A helical minibinder against the regulatory protein RecX

The target was the regulatory protein RecX from Katanobacteria, and the starting design was a three-helix minibinder of 81 residues. All structures and binding effects described here were predicted by computer, not measured in a laboratory.

Target sequence: MTLEDLSARLLTKIGNYLSYRIRTKKEINDKLTQYLAKFDYSIAEKETIKAKIILDLEELKLIDDDAFAQTYVRQKNESKKPLSNRVLRLKLTKLGISTELLDKYVPKNSSEGEYEKALKVFERKLRNVHLGDDRAAKQRLYRFLAQRGFSNTVIKSVFDTFFKLK

Starting design: DDDDDDIEDLAELRRELMRDNPFAVSPRQRARNAPLLNVALLLIHEARGGGGGEEARREARRLLRRVRRRMYEGADDDDDD

Folding the sequences together gives this model.
């Protein structure tokens, strides 16, 4: 099989991979590495093929980490259970999004926004739960918000607002 | 082989859907996107090899703009052929 034939096969596989959802540059690079693992080419040859394919995809805007980060953050923030900025940054970092793009789309100084997100999640959780004075239920709700990445300070502010006003 | 890759990719997709990933495209929308992606990428590959020329690149770009719009903007109703 020629390198041109291999490149065409890889492009077909990547097209199928992209048909399921948008992908980051890191995800495409990792998937190409997976597809190439069964072929007996040198490391240099494999890197050349990957670089060429990734360049094509970037020029066509089929991968675009800026657009990916923007879309990801927008969709998570508009969801019924928004994530804390800490968790958003962790998930995007795992996907290969650069620190520059994280700072652009997931601002560090958003304490009011974090409180509002935590309150939204808290209120939705409470629709089906009566708290009363049950300490164990309050601890479970505290852990629920902590697991979504909200800071201790934000969680306490939500609890203080809710229970002091009631 | 290619079949092994397809099996592994399917398993990966199933795990992604179980994680409640909001980016996952419905099977119906995937069926619309996959042929357009495949044709457009092959046209671009052909153009890089010197075959197909400027017309193939232009056609591939038209197909990919539609796919890109569906993927980033979620315009399901406007995607009917």
């Amino acid at each position: 099989m020629t390198l041109e034939d291999l490149s065409a096969r890889l492009l077909t596989k990547i097209g199928n991979y992209l048909s399921y959802r948008i992908r980051t540059k890191k995800e495409i690079n990792d998937k190409l590495t997976q597809y190439l693992a069964k072929f007996d080419y040198s490391i240099a040859e494999k890197e050349t093929i990957k670089a060429k394919i990734i360049l094509d995809l970037e020029e066509l805007k089929l991968i675009d980490d800026d657009a990916f980060a923007q879309t990801y953050v927008r969709q998570k923030n508009e969801s019924k259970k928004p994530l804390s900025n800490r968790v958003l940054r962790l998930k995007l970092t795992k996907l290969g999004i650069s620190t520059e793009l994280l700072d652009k789309y997931v601002p560090k100084n958003s304490s009011e926004g974090e409180y509002e997100k935590a309150l939204k999640v808290f209120e939705r959780k409470l629709r089906n739960v009566h708290l009363g004075d049950d300490r164990a239920a309050k601890q479970r709700l505290y852990r629920f918000l902590a697991q979504r990445g909200f800071s201790n300070t934000v969680i306490k502010s939500v609890f203080d607002t809710f229970f002091k006003l009631k | 082989d290619d079949d092994d890759d397809d099996i592994e990719d399917l398993a990966e997709l199933r795990r992604e859907l179980m994680r409640d990933n909001p980016f996952a495209v419905s099977p119906r929308q995937r069926a619309r996107n996959a042929p357009l992606l495949n044709v457009a990428l092959l046209l671009i590959h052909e153009a890089r090899g010197g075959g197909g020329g400027e017309e193939a690149r232009r056609e591939a770009r038209r197909l990919l703009r539609r796919v890109r719009r569906r993927m980033y903007e979620g315009a399901d109703d406007d995607d009917d052929d």

The binder's acidic first helix lay along the target's R9, K13, K31 and K38. In the following loop, binder F23 nestled among target R21, I22, F68, T71, Y72 and Q75, while binder V25 formed a backbone-to-backbone hydrogen bond with target Y20. Helices 2 and 3 covered a hydrophobic stretch that included target L11, L18, I22, L60 and L62. Each trial edited the binder and was compared with the parent, the best design up to that point.

1. The edits D2->G, R30->F and R68->Q, one in each helix, made predicted binding much weaker. In the parent, D2 formed salt bridges with target R9 and K13, R30 hydrogen-bonded to target S19 and Y20, and R68 paired with target D64. The variant could not be placed reliably. Removing complementary charges and hydrogen-bond donors may have mattered, but no single edit could be blamed.

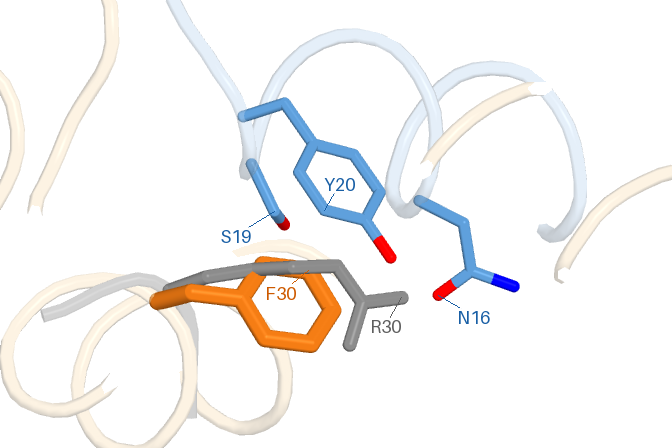
R30->F beside target N16, S19 and Y20, with the old side chain in gray, the new one in orange and target residues in blue. Here and below, any dashes link polar atoms that lie close in one sampled model; only those that persist from model to model count as bonds in the text.

2. With D9->P and E12->L in helix 1 and L42->F in helix 2, predicted binding was far weaker. Both acids had paired with target K31, whereas L42 only grazed target A8 and T12. The new contacts were uncertain, but neither replacement in helix 1 could form a salt bridge, and proline may also have distorted the helix.

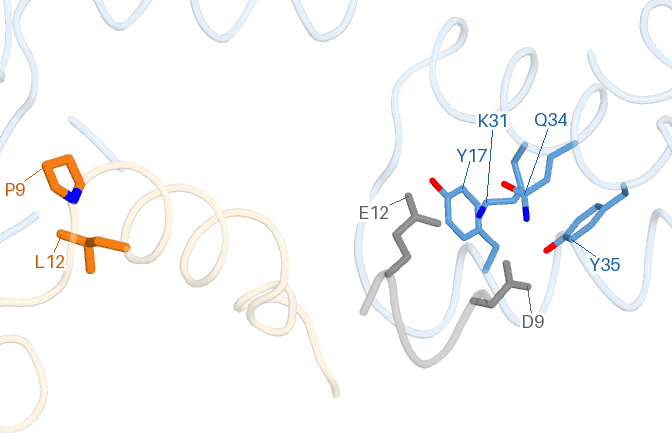
D9->P and E12->L, superimposed on the parent's pose, near target Y17, K31, Q34 and Y35.

3. Combining D1->W, D20->Q and F23->W gave much weaker predicted binding. The terminal D1 had made a backbone hydrogen bond with target K38, and D20 in helix 1 had brushed target K76. No dependable arrangement emerged. Tryptophan may have been too large for the target pocket that held binder F23, although that edit was not tried alone.

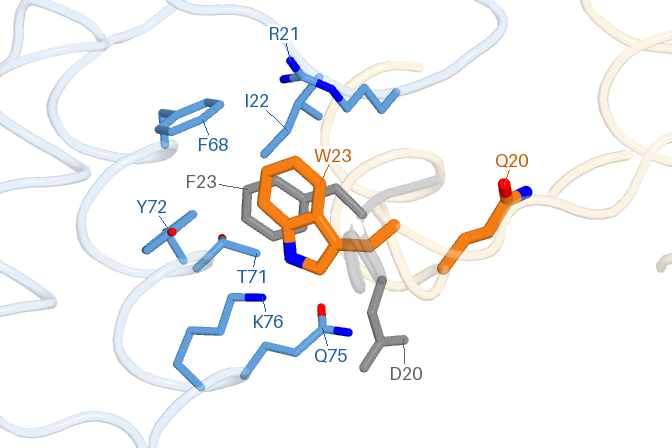
F23->W and D20->Q with target R21, I22, F68, T71, Y72, Q75 and K76.

4. The single loop edit P22->G left predicted binding far weaker. Proline had rested against target K76, and without it the binder's placement became doubtful. Glycine allows much more backbone freedom, so in this parent it may have unsettled the loop that presented F23.

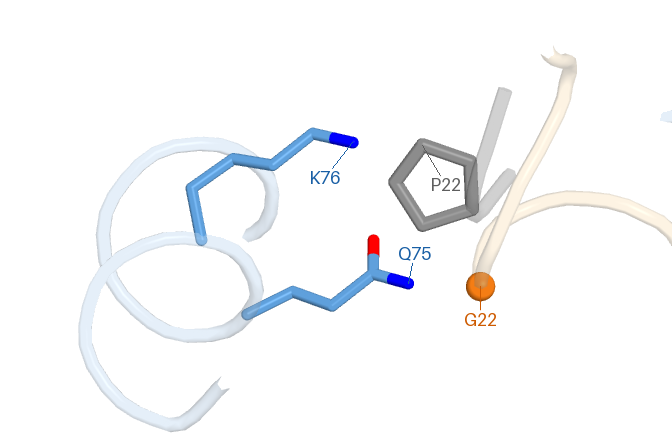
P22->G near target Q75 and K76.

5. After D2->Q, E16->A and N21->Q, predicted binding was much weaker. In helix 1, D2 had paired with target R9 and K13, and E16 with target R21 and R23, while N21 in the loop scarcely reached the target. The variant's contacts could not be assigned, but losing acids that faced a basic surface was a plausible cause.

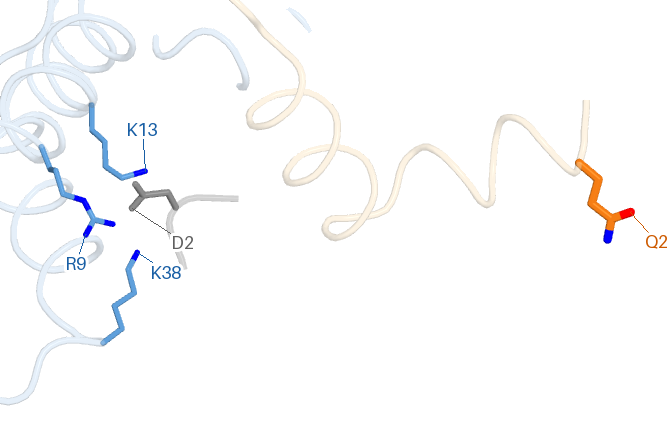
D2->Q, overlaid on the parent's pose, beside target R9, K13 and K38.

6. The edits E16->R, R30->M and Y72->F led to far weaker predicted binding. Arginine put a positive charge where E16 had met target R21 and R23, which suggested repulsion. Methionine lacked the donors that R30 had offered target S19 and Y20, and phenylalanine removed the hydroxyl from a helix 3 ring that had lain on target I22 and A67. The modelled complex was too uncertain to show what replaced these contacts.

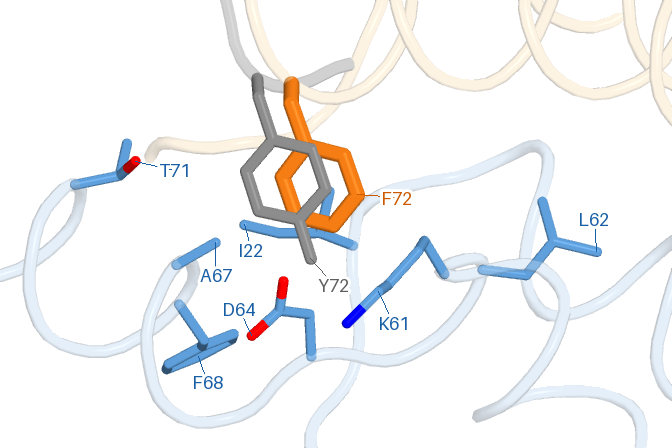
Binder Y72->F among target residues including I22, D64, A67 and T71.

7. When D2->Q was joined by L41->V and L42->M in helix 2, predicted binding was weaker. Glutamine removed the charge facing target R9 and K13, and valine shortened a side chain that had leaned on target L11, while L42 had been peripheral. Either loss could have contributed, but the variant had no trustworthy placement.

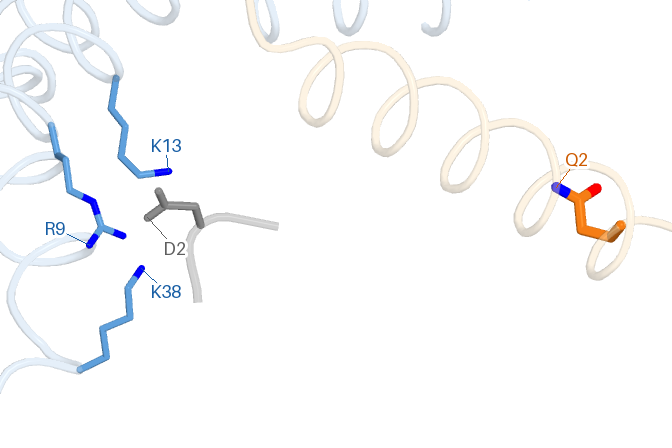
D2->Q set onto the parent's pose, with target R9, K13 and K38.

8. With L17->A in helix 1 and N21->G and P22->G in the loop, predicted binding was stronger. L17 had made no lasting contact, whereas alanine settled against target Y20. G21 skimmed target K76, and G22 held no steady contact. Binder L10 and L13 gained contact with target N16, and L13 also with target Y17, while binder D1 and D2 released target K38 and K13, respectively. Since P22->G alone had been harmful, its effect evidently depended on its companions, perhaps because a smaller side chain and a looser loop together let helix 1 reseat. This variant became the parent.

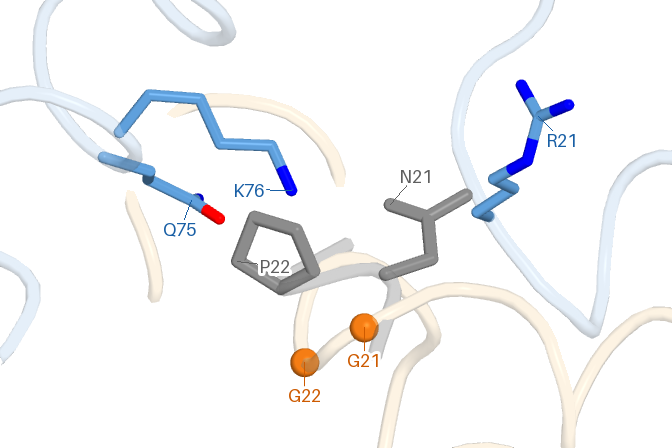
P22->G and N21->G near target R21, Q75 and K76.

9. Introducing D20->Q, M71->A and Y72->I made predicted binding much weaker. In the new parent, D20 formed a salt bridge with target R21, and both helix 3 residues covered target I22. The variant found no well-defined position, possibly because the smaller side chains left that hydrophobic patch underfilled as the charge pair was lost.

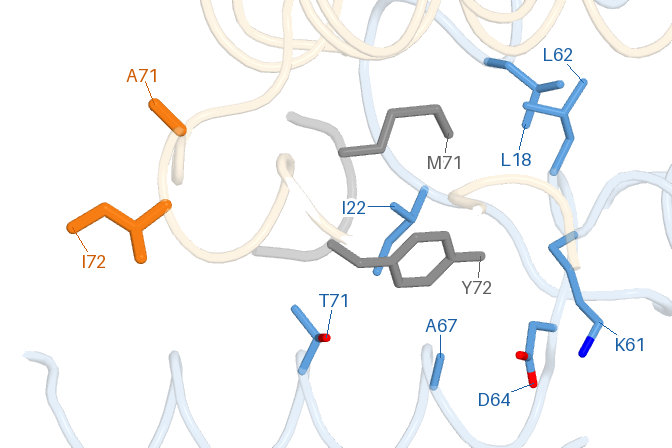
Binder Y72->I and M71->A, superimposed on the parent's pose, near target L18, I22, L62 and A67.

10. For R14->L, D20->E and R48->K, predicted binding was far weaker. R14 in helix 1 had lain against target Y20, D20 had paired with target R21, and R48 in helix 2 with target D56. The new contacts were unresolved. Two edits preserved charge, so side-chain geometry may have mattered, or the damage may have come from R14->L.

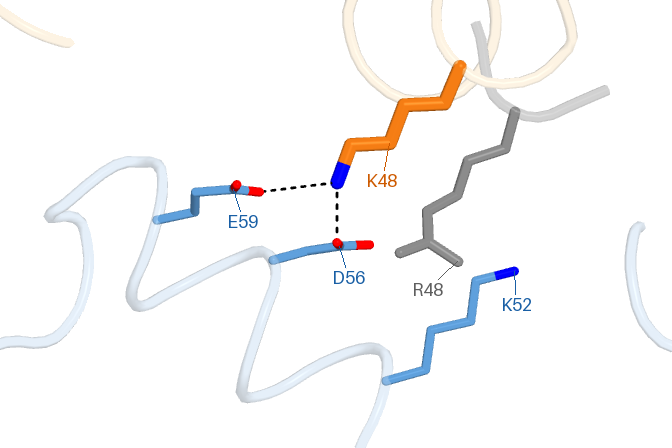
R48->K beside target K52, D56 and E59.

11. The single edit M71->W in helix 3 produced stronger predicted binding. Methionine had rested on target I22, whereas tryptophan spanned target L18, I22 and L62. Its broad ring probably covered this hydrophobic patch more completely. Elsewhere, binder R48 gained a hydrogen bond to target S7, while binder D9 and D20 lost their bonds to target Y35 and R21, respectively. The edit was carried forward.

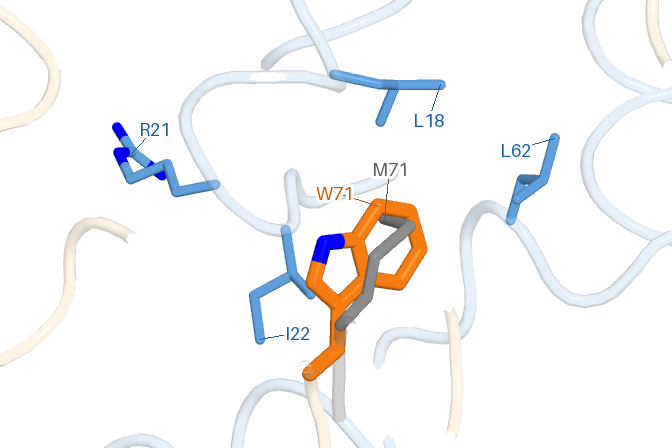
M71->W with target L18, R21, I22 and L62.

12. Together, D2->Y, R30->L and L37->N gave much weaker predicted binding. D2 had made a backbone hydrogen bond with target R9, R30 had met target S19 and Y20, and L37 in helix 2 had fitted against target L18, S19 and L62. No reliable complex resulted. Burying a polar amide between leucines is generally costly, which made L37->N one likely contributor.

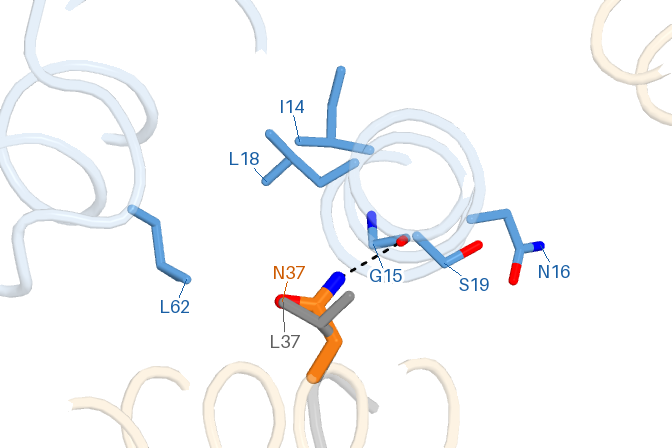
L37->N among target residues including G15, L18, S19 and L62.

13. With D3->Q, R30->V and L41->N, predicted binding was far weaker. D3 in helix 1 had hardly touched target R9, but R30 had covered target S19 and Y20, and L41 had met target L11. The variant's position was unclear. Valine's short reach and asparagine's polarity may both have suited these sites poorly.

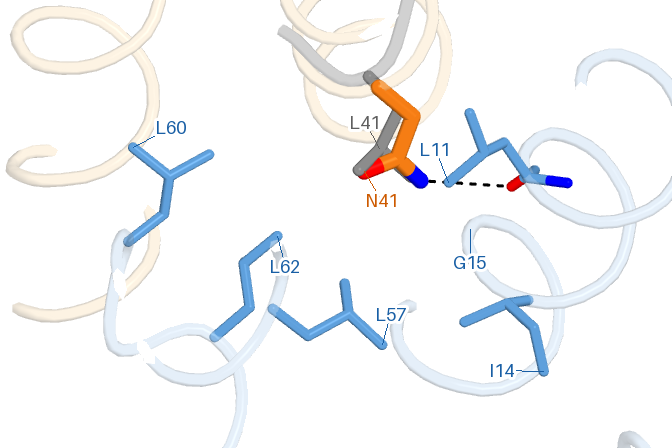
L41->N near target L11, I14, G15, L57, L60 and L62.

14. The helix 1 edits D3->H, D6->Y and R14->M left predicted binding much weaker. D6 had formed a salt bridge with target R9, with D3 nearby, and R14 had rested on target Y20. New contacts could not be established, though reduced negative charge opposite a basic surface was a possible explanation.

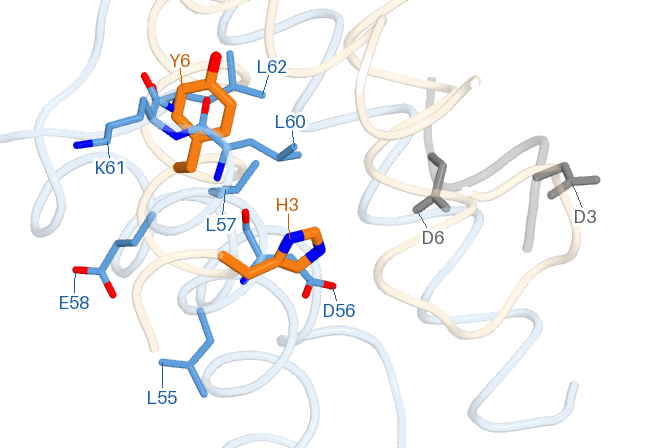
D6->Y and D3->H, overlaid on the parent's pose, with target residues including D56, L57, L60 and K61.

15. After L13->Y, R30->H and R48->L, predicted binding was far weaker. L13 in helix 1 had touched target Y17 and Y20. Tyrosine kept the former, reached target N16 and hydrogen-bonded to target Y35, but both it and binder A17 lost target Y20. Histidine preserved the contacts of R30, while L48 met target K52 and gave up arginine's bonds to target S7 and D56. The losses pointed toward the edits at positions 13 and 48 without separating them.

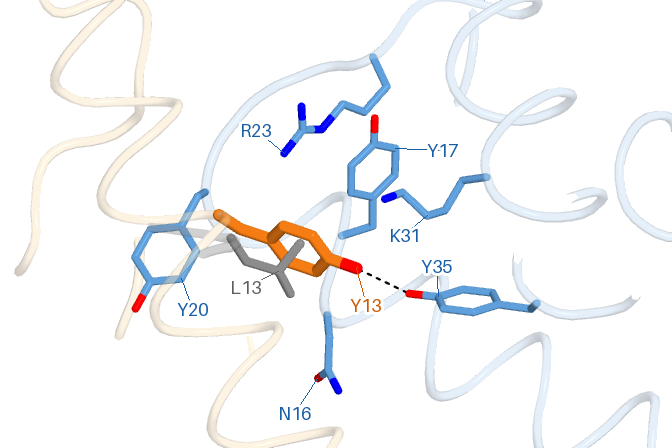
L13->Y among target N16, Y17, Y20, R23, K31 and Y35.

16. The edits D5->H, R30->H and R57->K left predicted binding essentially unchanged. Position 5 in helix 1 lost its contact with target K38, and position 57 in helix 3 had no steady partner before or after. H30 lay against target S19 and Y20 and hydrogen-bonded to both, suggesting that it could stand in for arginine. Binder D20 also gained contacts with target Y72 and K76. The parent was retained.

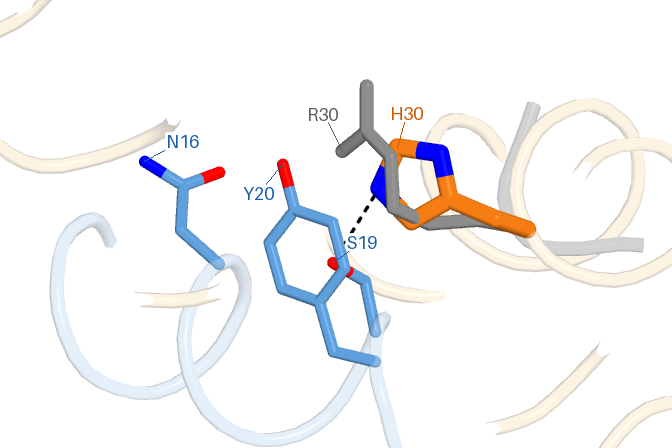
R30->H beside target N16, S19 and Y20.

17. With D3->Q and E8->R in helix 1 and S26->P in the loop, predicted binding was stronger. D3 had grazed target R9 and E8 had hydrogen-bonded to target Y35, yet none of the new residues made a lasting contact. Binder D9 regained target Y35 and binder D20 settled on target R21, while binder R14 left target Y20 and binder R30 lost its hydrogen bond to target S19. These contacts did not clearly explain the gain, although proline may have stiffened the loop. All three edits were kept.

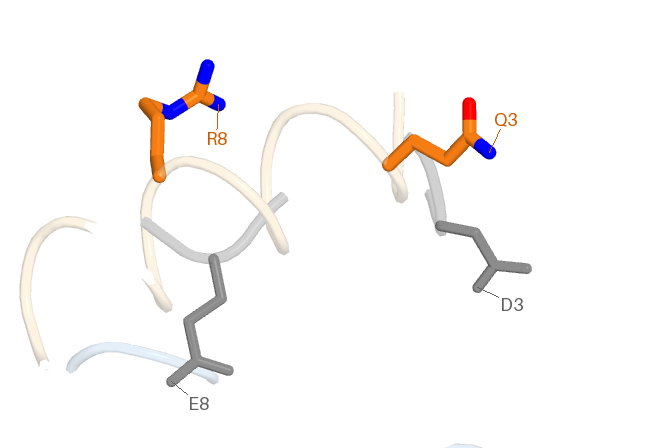
E8->R and D3->Q, with the old binder laid onto the new pose and no target residue near enough to draw.

The design from trial 17 was the best overall, with far stronger predicted binding than the start. It carried D3->Q, E8->R, L17->A, N21->G, P22->G, S26->P and M71->W.

Final design: DDQDDDIRDLAELRREAMRDGGFAVPPRQRARNAPLLNVALLLIHEARGGGGGEEARREARRLLRRVRRRWYEGADDDDDD

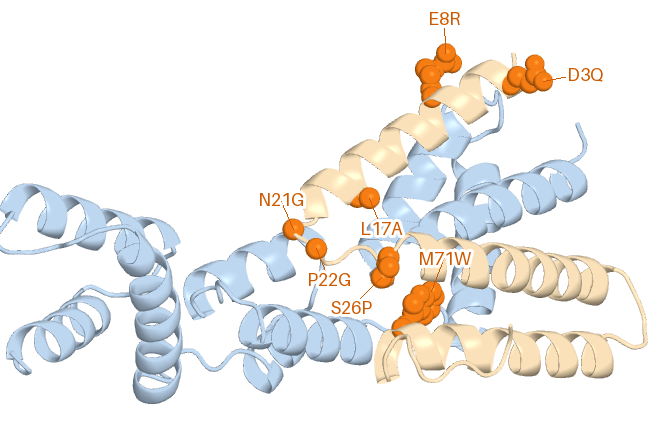
The whole final complex, with the target in pale blue, the binder in pale orange and side chains that differ from the start as orange spheres.

The predictions favored a hydrophobic center bordered by complementary charges. The center comprised binder F23 in the pocket around target I22 and F68, a large aromatic at binder position 71 over target L18, I22 and L62, and aliphatic binder residues L37, L41, I44 and L64 on the target's leucines. Binder L13, A17 and V25 gathered around target Y20, along with arginine or histidine at position 30. At the edges, acids at binder positions 2, 6, 16 and 20 faced target lysines and arginines, and binder R48 met target D56.

The predictions disfavored variants that stripped several interface charges, put polar residues at binder positions 37 or 41, made position 30 nonpolar, enlarged F23 or shrank positions 71 and 72, although these edits were only tried in combinations. Glycine at binder position 22 was disfavored alone and accepted alongside L17->A and N21->G.